Researcher: A phenylalanine on a loop is the only aromatic residue at this site on carbon monoxide dehydrogenase from Bacillaceae, and a 94-residue minibinder is designed to sit against it.

The target sequence is MPSDLYQVEVKLPIHEVWNFVRVIDNWAPLVPGYINHETLNDHESIWRFKTDMGFIKKKVELKVIITNWDEPSKVTFELEGISEKISGDGYFLGEVVDSKTTLMNGYLNLSSESKLSKMINAKLKKNVSEMTEELTKAVAENLVQLTNTR

The starting binder is GPSEEEAFRRIQRLINRLQRLRRRAARNGGRAALRALEEDPEFRDAMDALADELDDEQEVDDALILLVGDGSEEEQEVFKRALRRRFRRRRAAR

How do they meet?

Modeller: All the structures and effects here come from computation, not experiment. The binder's fourth helix lies across the target's Phe55, Ile56, Leu116 and Ile120, with its polar end near Lys85, Ser112, Ser114 and Lys115. Its first helix covers the target's Met119. Each step edits the template, meaning the best binder so far, and is compared with it.

Researcher: Does Gly69→Tyr strengthen the binder's hold on the target?

Modeller: No, predicted binding stays roughly where it was. Gly69, in a binder loop, only grazes the target's Phe55. Tyrosine grazes Met53 as well, but the ring seems to find nothing to settle against. The template is unchanged.

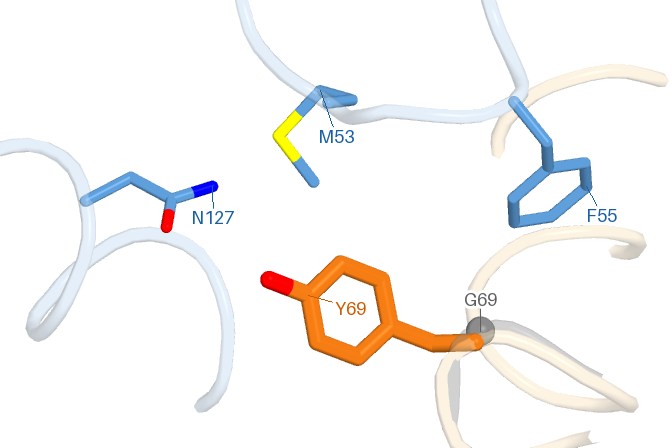
Gly69→Tyr near the target's Met53 and Phe55, with the old residue in gray, the new one in orange and target residues in blue. The close-ups each come from a single predicted structure, whose polar contacts are dashed; only those that persist from model to model count as bonds in the text.

Researcher: In what direction, if any, would Gln58→Asp move binding?

Modeller: Downward, in the prediction. On the fourth helix, Gln58 rests against the target's Glu84 and Lys85 and hydrogen-bonds to Ser112 and the Lys85 backbone. Aspartate keeps the backbone bond and gains a salt bridge to the target's Lys58, but loses the packing and the serine bond. The new charge pair apparently cannot make up for the shorter reach.

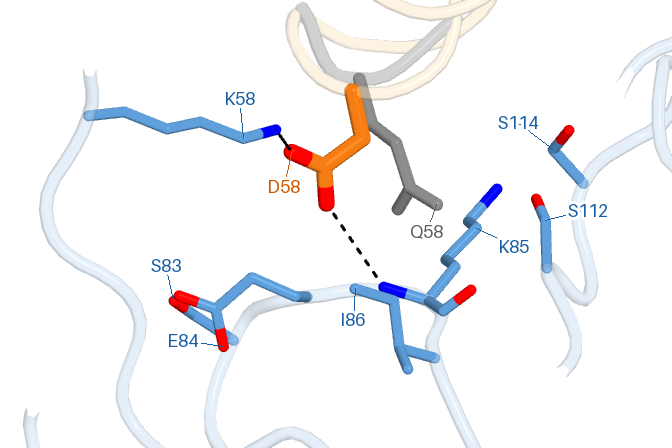
Gln58→Asp with the target's Lys58, Glu84, Lys85 and Ser112.

Researcher: Do Phe8→Lys and Gln12→Glu together leave affinity intact?

Modeller: Predicted affinity actually increases. On the first helix, Phe8 lies against the target's Lys118 and Met119, whereas lysine lies against Lys115. Position 12 touches the target's Met119 either way, and binder Leu66 gains contact with Leu116. Glutamate may suit this lysine-rich surface, but neither edit can be credited alone. Both enter the template.

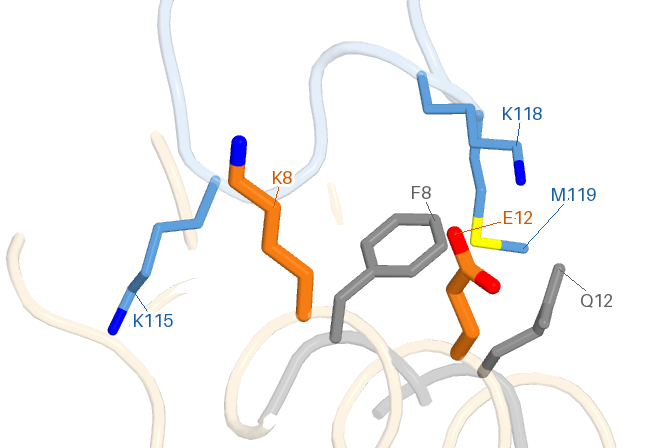
Phe8→Lys and Gln12→Glu with the target's Lys115, Lys118 and Met119.

Researcher: What do Asp55→Asn and Gln76→Ile do to binding?

Modeller: They are predicted to weaken it. The binder's loop residue Asp55 forms a salt bridge with the target's Lys115, which neutral asparagine merely brushes. Position 76, on the fifth helix, keeps its contact with the target's Phe55, while binder Leu64 loses Ile56. The missing charge is a plausible cause, though the pair is not separated.

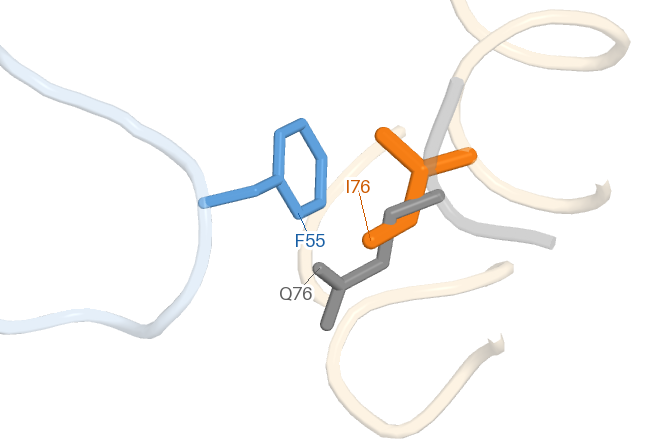
Gln76→Ile beside the target's Phe55.

Researcher: Do Gln58→Glu and Glu59→Asp tighten the hold?

Modeller: No, modelled binding gets weaker. Glu58 keeps most of glutamine's contacts but not the bond to the target's Ser112, which binder Asp62 also loses. Asp59 gains a salt bridge to the target's Lys85, yet gives up Glu59's contact with Ser114 and its hydrogen bond to the Lys115 backbone. These precisely placed bonds seem to matter more than an extra charge pair.

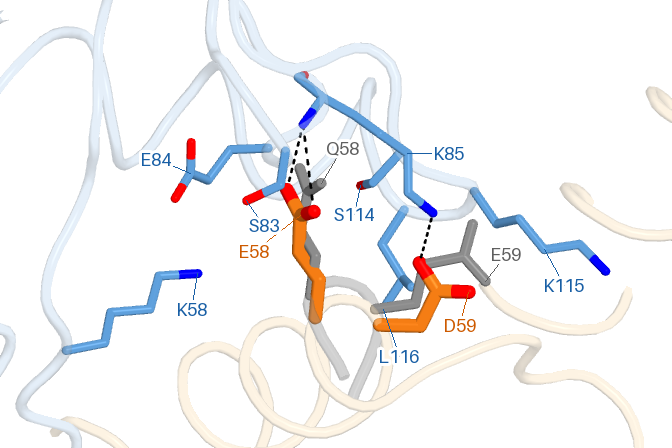
Gln58→Glu and Glu59→Asp with the target's Glu84, Lys85, Ser114, Lys115 and Leu116.

Researcher: Which way, if at all, would Val68→Pro move binding?

Modeller: Downward, by the computation. Val68, late in the fourth helix, sits against the target's Phe55, and proline makes no lasting target contact. Other contacts shift too, with binder Ile11 leaving the target's Lys115 and Ile15 leaving Met119. Proline lacks the backbone NH that a helix uses, so it may distort the binder.

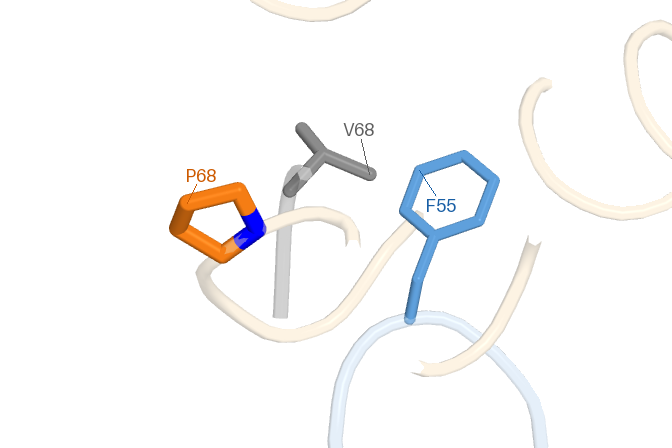
Val68→Pro beside the target's Phe55.

Researcher: Does Gln76→Phe leave affinity intact?

Modeller: Yes, predicted affinity is intact. Glutamine touches the target's Phe55, and the new ring touches both Phe55 and Ile56. Binder Glu73 also reaches Phe55, but Leu64 and Val68 lose it, so this looks like an exchange of contacts with no net gain. The template keeps Gln76.

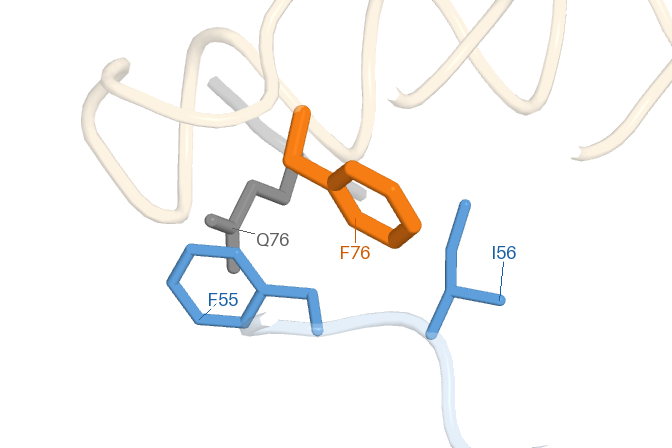
Gln76→Phe with the target's Phe55 and Ile56.

Researcher: What do Leu64→Ile and Leu66→Gln do to binding?

Modeller: They weaken it in the model. Both are on the fourth helix, where position 64 still meets the target's Phe55 and Ile56. Leu66 spans the target's Leu116, Met119, Ile120 and Lys123, but glutamine keeps only Met119. Binder Gln58 and Asp62 also lose their serine bonds, though new salt bridges form to the target's Lys85. A polar amide on that greasy patch is the likelier culprit, without being isolated.

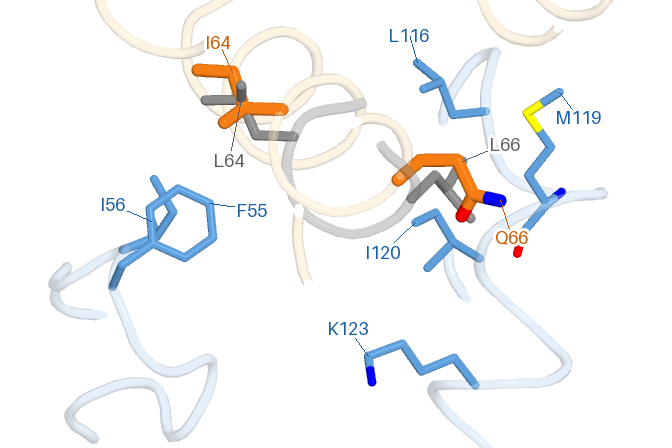
Leu64→Ile and Leu66→Gln with the target's Phe55, Ile56, Leu116, Met119, Ile120 and Lys123.

Researcher: Do Ile11→Val and Gly69→Glu strengthen binding?

Modeller: No, it is expected to stay about the same. On the first helix, valine keeps isoleucine's contacts with the target's Lys115 and Leu116. Glu69 trades a glancing touch on the target's Phe55 for a salt bridge to Lys123, while binder Asp62 loses its bond to Ser112. Gains and losses may cancel, and neither edit is kept.

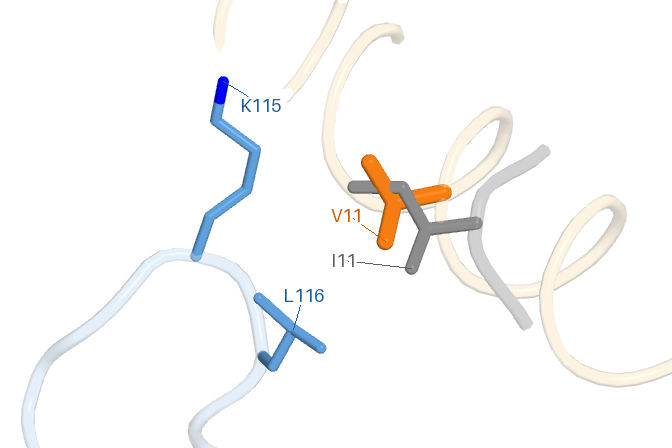
Ile11→Val with the target's Lys115 and Leu116.

Researcher: In what direction, if any, would Leu54→Asn and Asp62→Ile move binding?

Modeller: Sharply downward, in the prediction. The binder's loop residue Leu54 has only a faint contact with the target's Leu116 to lose. On the fourth helix, Asp62 hydrogen-bonds to the target's Ser112 and Ser114. Isoleucine keeps the packing against Leu116 and Ile120 but can make neither bond. Binder Gln58 also loses the target's Ser112, and Glu59 the Lys115 backbone. The breakup of this polar network probably explains much of the drop, though Asn54 may contribute.

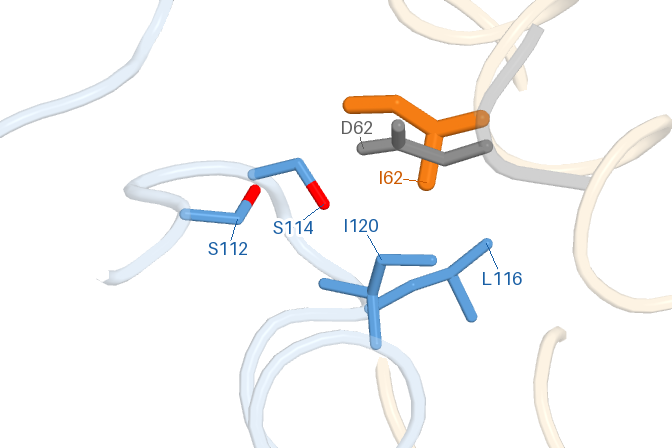
Asp62→Ile with the target's Ser112, Ser114, Leu116 and Ile120.

Researcher: Do Ala7→Ser and Val68→Ala leave affinity intact?

Modeller: Computed affinity actually rises. Ala7, on the first helix, has no lasting target contact, whereas serine's hydroxyl hydrogen-bonds to the target's Lys115. Ala68 still touches the target's Phe55 and, unlike proline, suits a helix. Either edit could be helping, and both join the template.

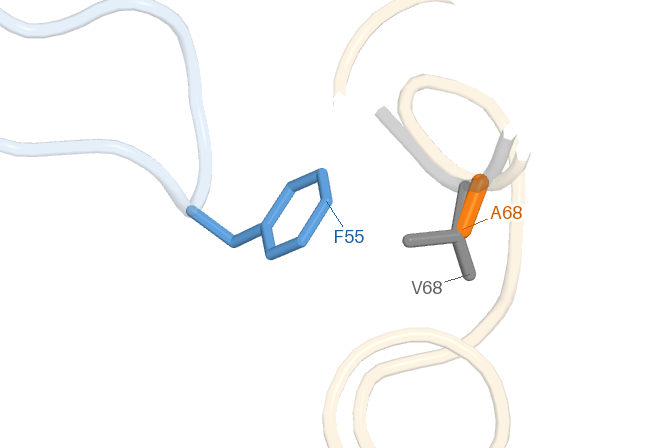
Val68→Ala beside the target's Phe55.

Researcher: What do Glu59→Gln and Leu64→Asn do to binding?

Modeller: They are predicted to weaken it greatly. Gln59 keeps only the target's Leu116, losing Ser114 and Lys115, backbone bond included. Asn64 loses Leu64's packing on the target's Phe55 and hardly reaches Ile56, and binder Ala68 comes off Phe55 too. The polar and hydrophobic ends of the helix both suffer, which may explain the size of the loss.

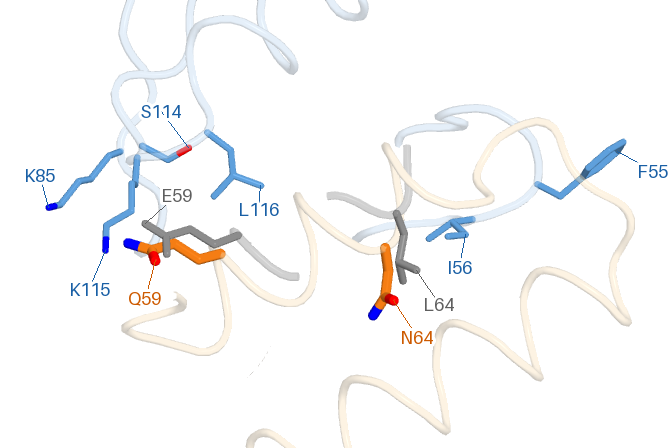
Glu59→Gln and Leu64→Asn with the target's Phe55, Ile56, Ser114, Lys115 and Leu116.

Researcher: Does Glu4→Asp strengthen the hold?

Modeller: No, modelled binding barely moves. Glu4, early in the first helix, leans on the target's Lys115, and the shorter aspartate makes no stable contact. That peripheral touch seems to count for little. The template keeps Glu4.

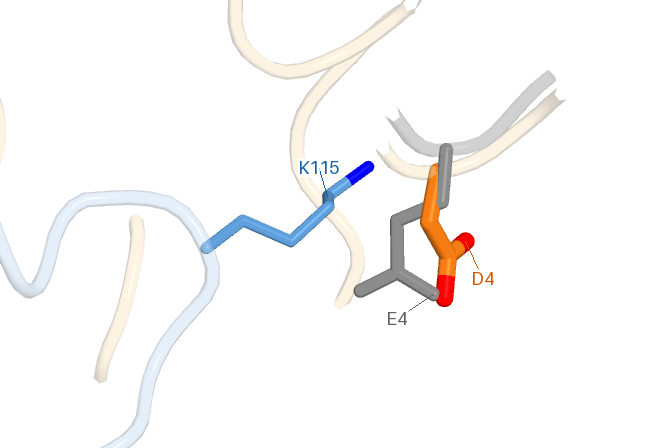
Glu4→Asp near the target's Lys115.

Researcher: Which way, if at all, would Asp62→Glu move binding?

Modeller: Upward, by the prediction. In this template, Asp62 bonds to the target's Ser114 but not Ser112, a bond that comes and goes between designs. Glutamate reaches both and still lies against Leu116 and Ile120. Binder Glu59 gains a salt bridge to the target's Lys85, while Gln58 loses contact with Glu84. The extra methylene probably lets the carboxylate span the serines more easily. Glu62 enters the template.

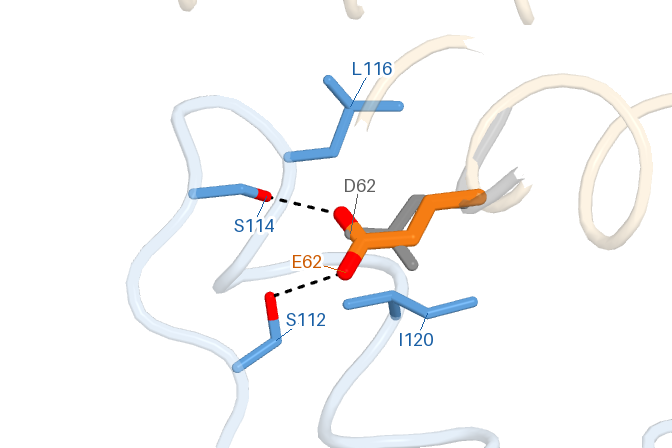
Asp62→Glu with the target's Ser112, Ser114, Leu116 and Ile120.

Researcher: Do Ile15→Tyr and Gln58→Tyr leave affinity intact?

Modeller: No, predicted affinity drops. Position 15, on the first helix, touches the target's Met119 either way. Tyr58 spreads over the target's Glu84, Lys85, Ile86 and Ser114 but loses both of glutamine's hydrogen bonds, and binder Glu62 loses Leu116. Broader contact seems a poor substitute for those bonds, although Tyr15 may share the blame.

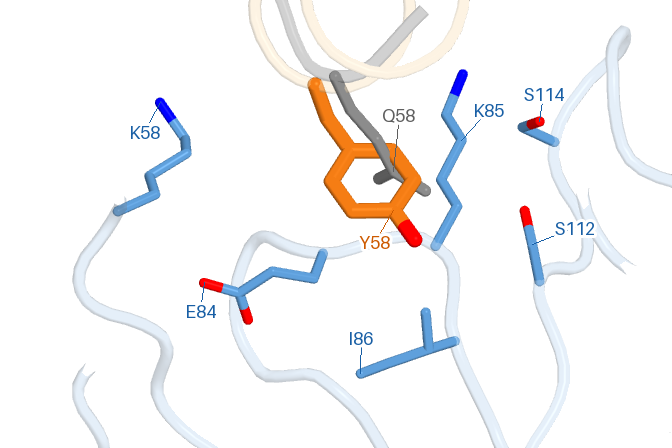
Gln58→Tyr with the target's Glu84, Lys85, Ile86, Ser112 and Ser114.

Researcher: What does Gln58→Lys do to binding?

Modeller: It weakens computed binding greatly. Lysine rests against the target's Glu84 and Lys85 but bonds to neither Ser112 nor the Lys85 backbone. It also brings positive charge near the target's Lys58 and Lys85, which probably adds repulsion. Every replacement tried for binder Gln58 loses the Ser112 bond.

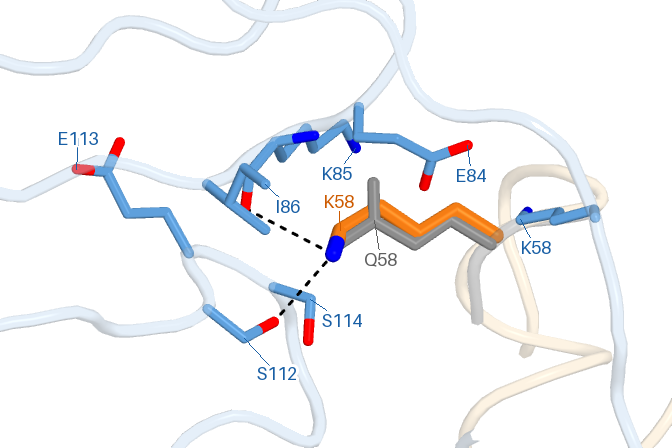
Gln58→Lys with the target's Lys58, Glu84, Lys85 and Ser112.

Researcher: Which design comes out best overall?

Modeller: The template carrying Ala7→Ser, Phe8→Lys, Gln12→Glu, Asp62→Glu and Val68→Ala. It is predicted to bind far better than the starting binder, and its modelled interface is a confident one.

Its sequence is GPSEEESKRRIERLINRLQRLRRRAARNGGRAALRALEEDPEFRDAMDALADELDDEQEVDEALILLAGDGSEEEQEVFKRALRRRFRRRRAAR

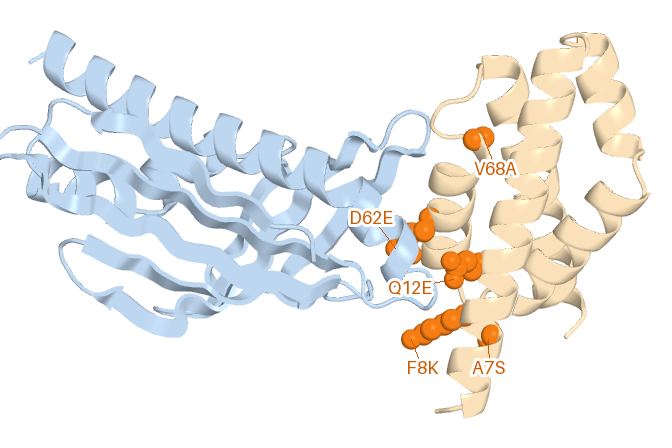
The final complex, with the target in pale blue, the binder in pale orange and side chains that differ from the start as orange spheres.

Researcher: So what does this target want from a binder?

Modeller: The predictions favor a helix with a precise polar end and a hydrophobic stretch. At the polar end, they favor binder Gln58 for the target's Ser112 and Lys85 backbone, Glu59 for the Lys115 backbone, and Glu62 for Ser112 and Ser114, with Asp55 nearby to pair with Lys115. Along the stretch, binder Leu64, Ile65 and Leu66 cover the target's Phe55, Ile56, Met119 and Ile120, and alanine is enough at 68. The first helix supports this with Ile11 and Ile15, and with Ser7, Lys8 and Glu12, whose benefit appears only in paired edits.

The predictions argue most directly against lysine or aspartate at binder position 58 and proline at 68. Paired edits also warn against polar residues at 64 or 66, a hydrophobic one at 62, shortening Glu59, and neutralizing Asp55 or Glu59. Added aromatic bulk at 69 or 76 brings no predicted gain, and a new salt bridge does not appear to repay the loss of the hydrogen bonds around the target's serines.